Substitutions in a nanobody directed at archaeal ribosomal protein eS27

The starting design was a 119-residue nanobody (VHH) that lay across the strands and neighbouring loops of its target, the archaeal small ribosomal subunit protein eS27.

Target sequence: MPQIKQLILTPRSAFLKIKCPKCGMERIVFSHSTHKVYCEGCGELLVIPTGGKAIINSKEIKRVDL

Starting nanobody: QVKLQESGGGLVQPGGSLRLSCASSVPLSSINVMGWYRQAPGKQRELVAGISSRGRTLYADSVKGRFTISRDDAKNTVFLQMNSLTTEDTAVYYCNAIRLLGGRYYDYWGQGTQVTVSS

Modelled complex:
Amino acid sequence: MPQIKQLILTPRSAFLKIKCPKCGMERIVFSHSTHKVYCEGCGELLVIPTGGKAIINSKEIKRVDL
Amino acid sequence: QVKLQESGGGLVQPGGSLRLSCASSVPLSSINVMGWYRQAPGKQRELVAGISSRGRTLYADSVKGRFTISRDDAKNTVFLQMNSLTTEDTAVYYCNAIRLLGGRYYDYWGQGTQVTVSS
């Protein structure tokens, strides 16, 4: 019975570990950021808000369970 | 706004331990993610550990099993317990906070605390 899995759809928003495509610096960002985020190491633009899912400029993007 | 103050850095021998503290000027319950990052000379800042308001944790592979992040909400402080230190852990350690308020993303950094591991 309590296989009541609410059908847990994957969350629409998440925290992401990303890696700067230019210098490799890592950081955690929010998938639905409302602000531009720049790499603190080299100034590369990493996150561009869109009003929904942000555009992520990263070598690697990993969703993290936080 | 949110002010973060790191402390607890210092000089330690290989194999030793240190505990870093990051005091927050606001309740930790209002901060979605706290993290520790480090930057060694000539290298880029890297994520070391993170902890969410839900108590979930994340560690870099290089520190798993040796470092533990924790929080004390009554003290508005996040800790990084660092054990079994090696010279490769030498870096400035920075505290970071991510806050989501009214749909807006806010990002705050501390000033850093130096950790030096040397014989």

With each chain numbered sequentially rather than by an antibody scheme, framework residues Tyr37, Gln44, Arg45 and Leu47 covered the target around Met25, Arg27 and Ile28. Val33 of CDR1 and Ser52, Arg54, Arg56 and Leu58 of CDR2 surrounded the target's last residue, Leu66, while CDR3 reached across its Phe30, Thr34 and His35.

All structures and binding effects were computed, and none was checked by experiment. Each mutant was made from the best design up to that point, called the template, and compared with it.

1. With R56N and Y105E, computed binding went down. Arg56 had formed a salt bridge with target Asp65, and Tyr105 had rested against target Val29 and Phe30. The mutant could not be placed reliably, so the loss of the positive charge and of the aromatic ring were only possible causes.

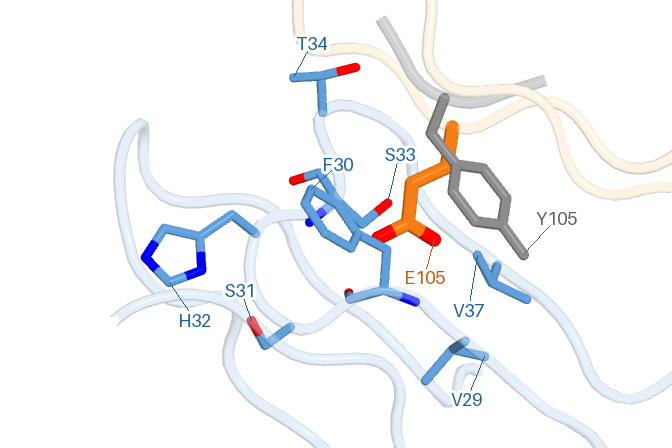
Y105E laid onto the template's pose near target Val29, Phe30 and Thr34, with the old side chain gray, the new one orange and target residues blue. Here and below, any dashes link polar atoms that lie close in one sampled model; the text goes by what most predictions agree on, which may be fewer bonds.

2. The V33F and S52F mutant was expected to be a weaker binder. Both original residues had touched target Leu66, and Val33 also met target Phe15. No dependable pose emerged, but two phenyl rings may have crowded this space.

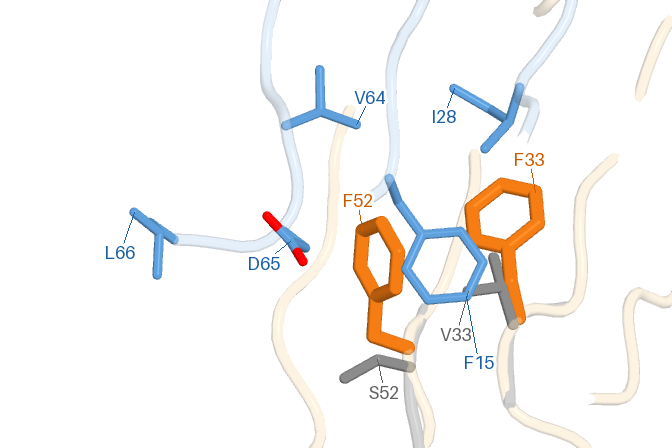
V33F and S52F beside target Phe15, Ile28 and Leu66.

3. Combining V33D with R54K lowered computed binding and left the mutant's position uncertain. Aspartate would bring a charge to Val33's nonpolar contacts with target Phe15 and Leu66, and lysine might not reproduce Arg54's hydrogen bond to the Leu66 backbone.

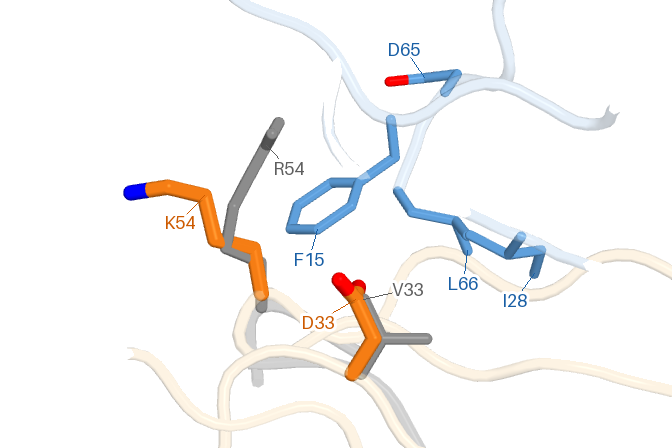
V33D and R54K laid onto the template's pose near target Phe15, Asp65 and Leu66.

4. G50N with S52A also gave a weaker predicted binder. Gly50 had only grazed target Leu66, whereas Ser52 had packed against it. Added bulk at 50 or the missing hydroxyl at 52 could have mattered, though no trustworthy complex was available to show this.

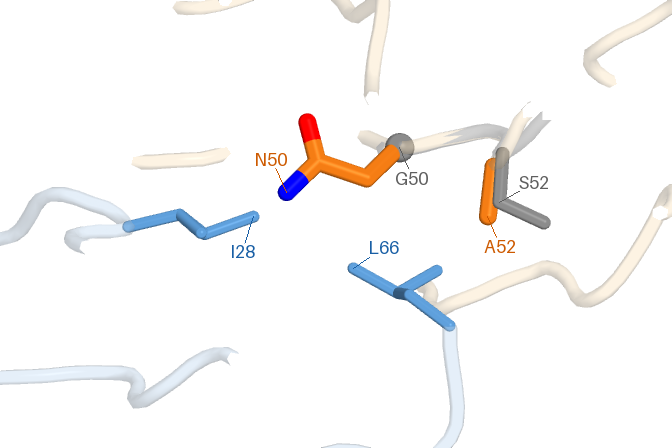
G50N and S52A superimposed on the template's pose, with target Ile28 and Leu66.

5. Computed binding fell with R56Q and Y105L, and the new contacts were unresolved. Neutral glutamine could not keep the salt bridge to target Asp65, nor could a leucine side chain replace Tyr105's hydrogen bond to target Arg27. Either loss may have contributed.

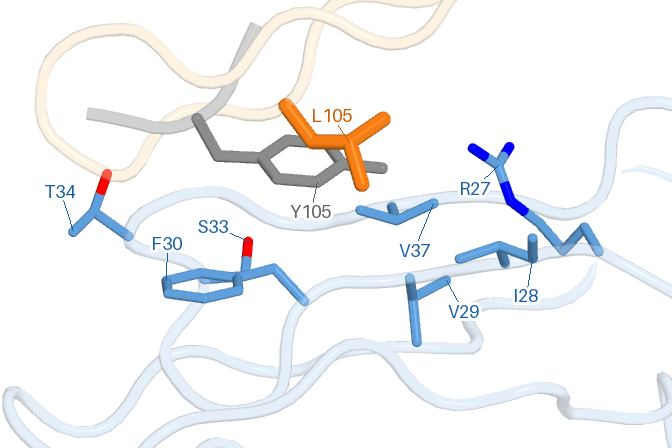
Y105L among target Arg27, Val29 and Phe30.

6. The mutant carrying L58M and G102N was expected to be a stronger binder and became the template. Methionine packed against target Val64 and Leu66 as leucine had, and position 102 made no persistent contact before or after. Its neighbour Gly103, however, gained a backbone hydrogen bond to target Thr34. Asparagine may have shifted CDR3, although neither substitution was tested alone.

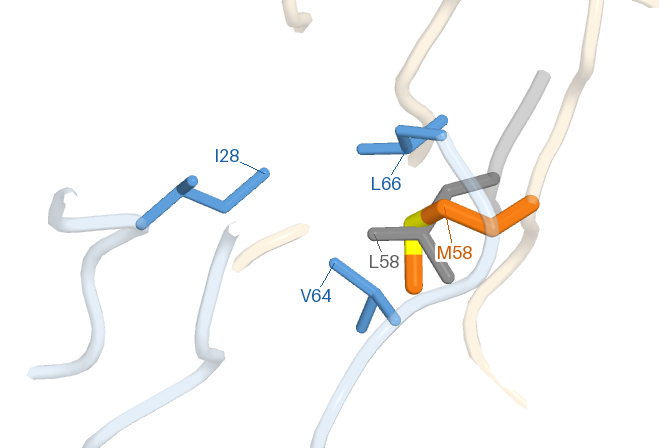
L58M next to target Ile28, Val64 and Leu66.

7. S52D and G103D sent computed binding sharply down. Ser52 had lain against target Leu66, and Gly103 had supplied the new bond to target Thr34. No reliable pose was found; a carboxylate beside leucine, or the loss of glycine's backbone freedom, could have been costly.

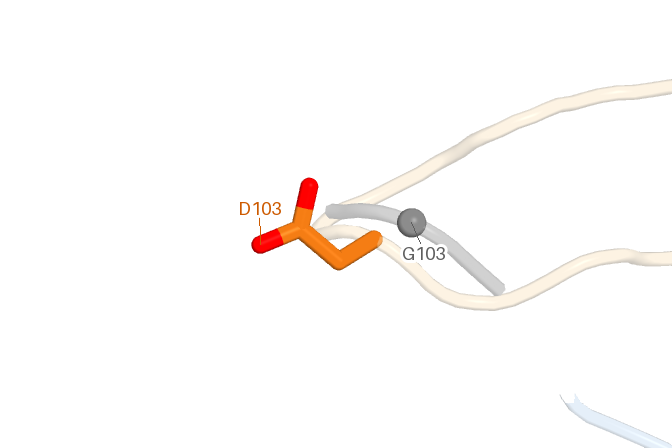
G103D, with no target residue near enough to be drawn.

8. V33W together with R56M was predicted to make a much weaker binder, with no well-defined placement. Tryptophan was perhaps too large for valine's site between target Phe15 and Leu66, and methionine lacked the charge that had paired with target Asp65.

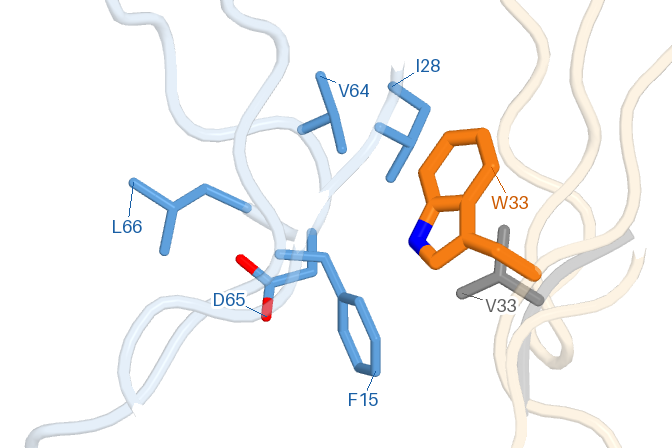
V33W near target Phe15, Asp65 and Leu66.

9. For G50I and S52W, computed binding dropped steeply. Two small residues bordering target Leu66 had become bulky ones. The resulting geometry was uncertain, but they plausibly took up room that the leucine needed.

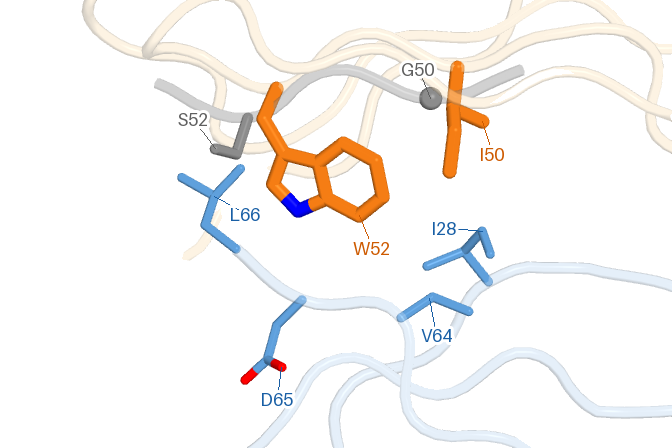
G50I and S52W with target Ile28, Val64 and Leu66.

10. With L100I and D107S, computed binding went up substantially, and both were carried into the template. Ile100 retained leucine's packing against target Phe15 and Phe30. Asp107 had formed a salt bridge with target Arg27 but also sat near the like-charged target Glu40; serine gave up the bridge and hydrogen-bonded to Glu40. Relief of that repulsion was a plausible, though not isolated, cause. Elsewhere, binder Trp109 gained contact with target Met25, binder Glu46 approached the like charge of target Glu26, and binder Arg54 lost its hydrogen bond to target Leu66.

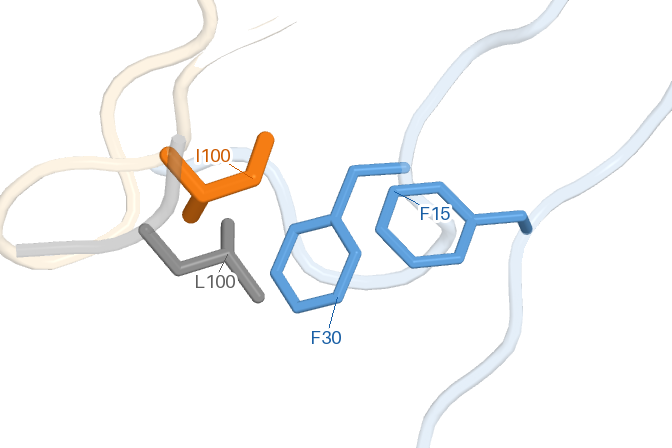
L100I beside target Phe15 and Phe30.

11. The S52T and R104K mutant was expected to be a far weaker binder. Ser52 had contacted target Leu66, while Arg104 had lain against target His35 and bonded through its backbone to target Thr34. Both substitutions were conservative, and without a credible pose the size of the effect went unexplained.

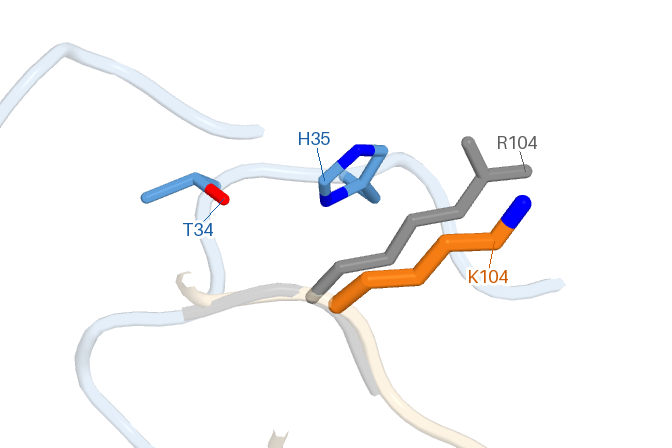
R104K near target Thr34 and His35.

12. Pairing S52F with S107G greatly reduced computed binding and left the docking unsettled. Glycine had no hydroxyl to offer target Glu40, and phenylalanine may have fitted poorly where Ser52 had met target Leu66.

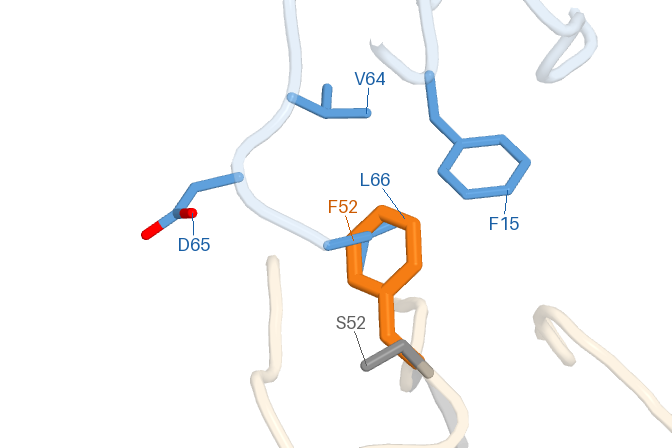
S52F laid onto the template's pose near target Phe15, Val64 and Leu66.

13. T57S and I100Y yielded a much weaker predicted binder. Position 57 remained marginal to the interface, whereas Tyr100 kept contact with target Phe30 but lost target Phe15. Binder Gln44 also left target Gly24, and binder Arg104 lost its backbone bond to target Thr34. An aliphatic side chain may therefore have spanned the two phenylalanines better than tyrosine.

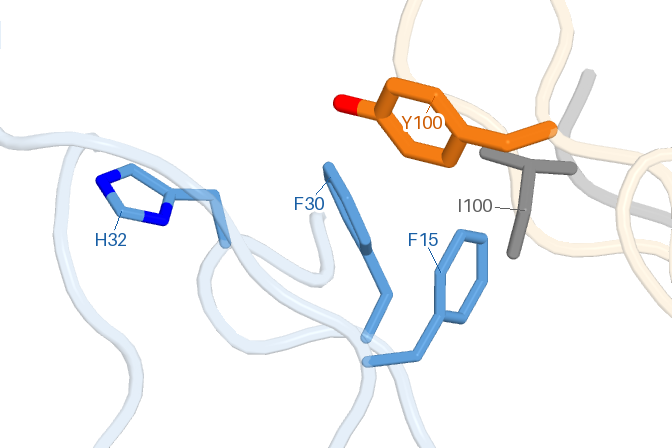
I100Y with target Phe15, Phe30 and His32.

14. Computed binding went far down with G103S and Y105S. In this template, Tyr105 had packed along target Arg27, Ile28, Val29 and Val37 and hydrogen-bonded to Arg27 and the Ile28 backbone; Ser105 merely brushed target Phe30. Ser103 kept only part of glycine's bonding to target Thr34, and binder Gln44, Arg104 and Ser107 also lost contacts. Serine was probably too short for position 105, although G103S may have shared responsibility.

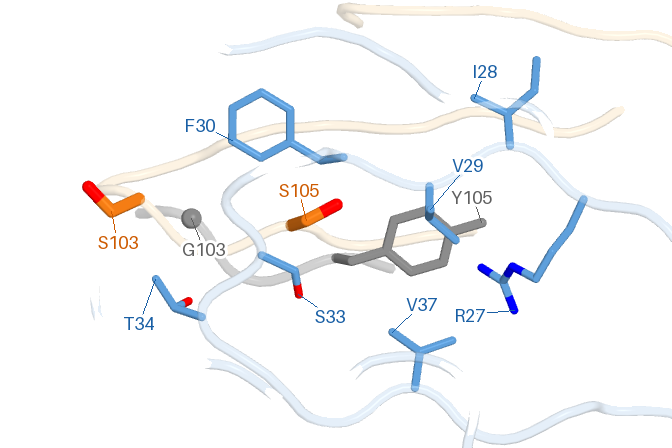
G103S and Y105S near target Arg27, Val29, Thr34 and Val37.

15. The V33P and Y105H mutant was expected to bind much more weakly. Pro33 kept valine's partners and added target Ile28, and binder Asn32 and Arg104 gained contacts. His105 packed against target Val29, Phe30 and Val37 but lacked tyrosine's hydrogen bonds. The contacts did not clearly explain so large a fall; those missing bonds or proline's backbone constraints may have contributed.

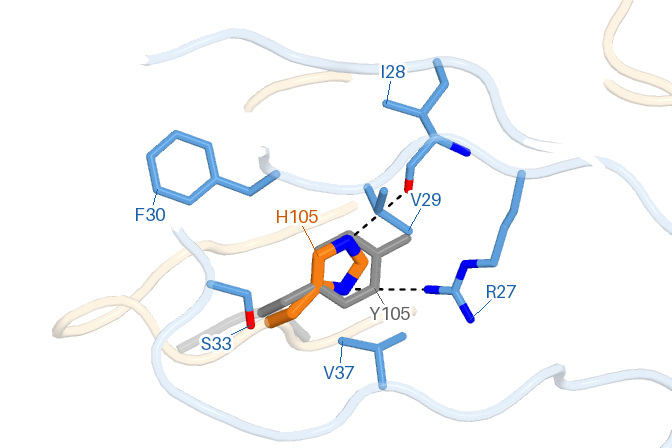
Y105H among target Val29, Phe30 and Val37.

16. I98L and Y105Q raised computed binding, and both were kept. Leu98 preserved the contact with target Ile28 and also reached target Phe15. Gln105 gave up target Arg27 and Ile28 but still packed against target Val29 and Val37, and it hydrogen-bonded to the target's Phe30 backbone. The wider packing at 98, the new bond or both could have been responsible.

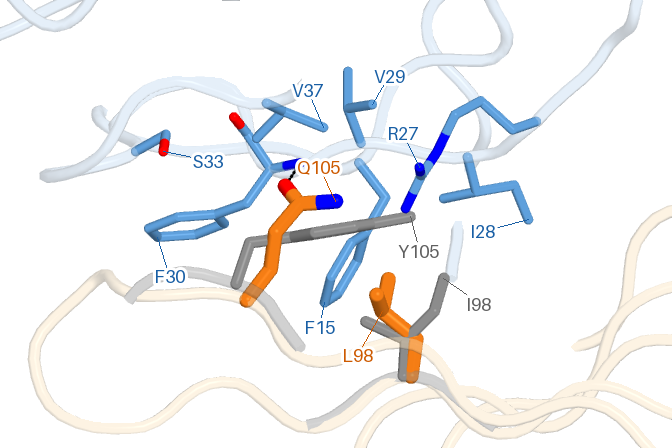
I98L and Y105Q with target Phe15, Ile28, Val29, Phe30 and Val37.

This last mutant was the best design overall, carrying L58M, I98L, L100I, G102N, Y105Q and D107S. Its interface was modelled with confidence, and it was expected to be a far stronger binder than the starting design.

Final nanobody: QVKLQESGGGLVQPGGSLRLSCASSVPLSSINVMGWYRQAPGKQRELVAGISSRGRTMYADSVKGRFTISRDDAKNTVFLQMNSLTTEDTAVYYCNALRILNGRQYSYWGQGTQVTVSS

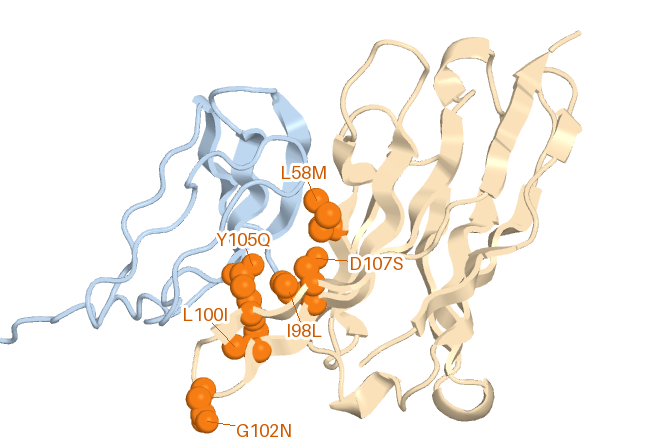
The whole final complex, with the target pale blue, the binder pale orange and side chains that differ from the start as orange spheres.

Because substitutions came in pairs, the preferences of single positions remained inferences. The predictions favored aliphatic binder residues at 33, 98 and 100 against the target's Phe15, Ile28 and Phe30, alongside the unchanged framework contacts. Around the target's Asp65 and Leu66, they favored small Gly50 and Ser52, positive Arg56 and nonpolar Met58. In CDR3, they favored Gly103 bonding to target Thr34, a side chain at 105 that both packed and hydrogen-bonded, and a neutral hydrogen-bond donor at 107 facing target Glu40. The features to avoid were bulk or negative charge near target Leu66, tyrosine at 100, an acid at 107, loss of the charge at 56, and even modest changes to Ser52.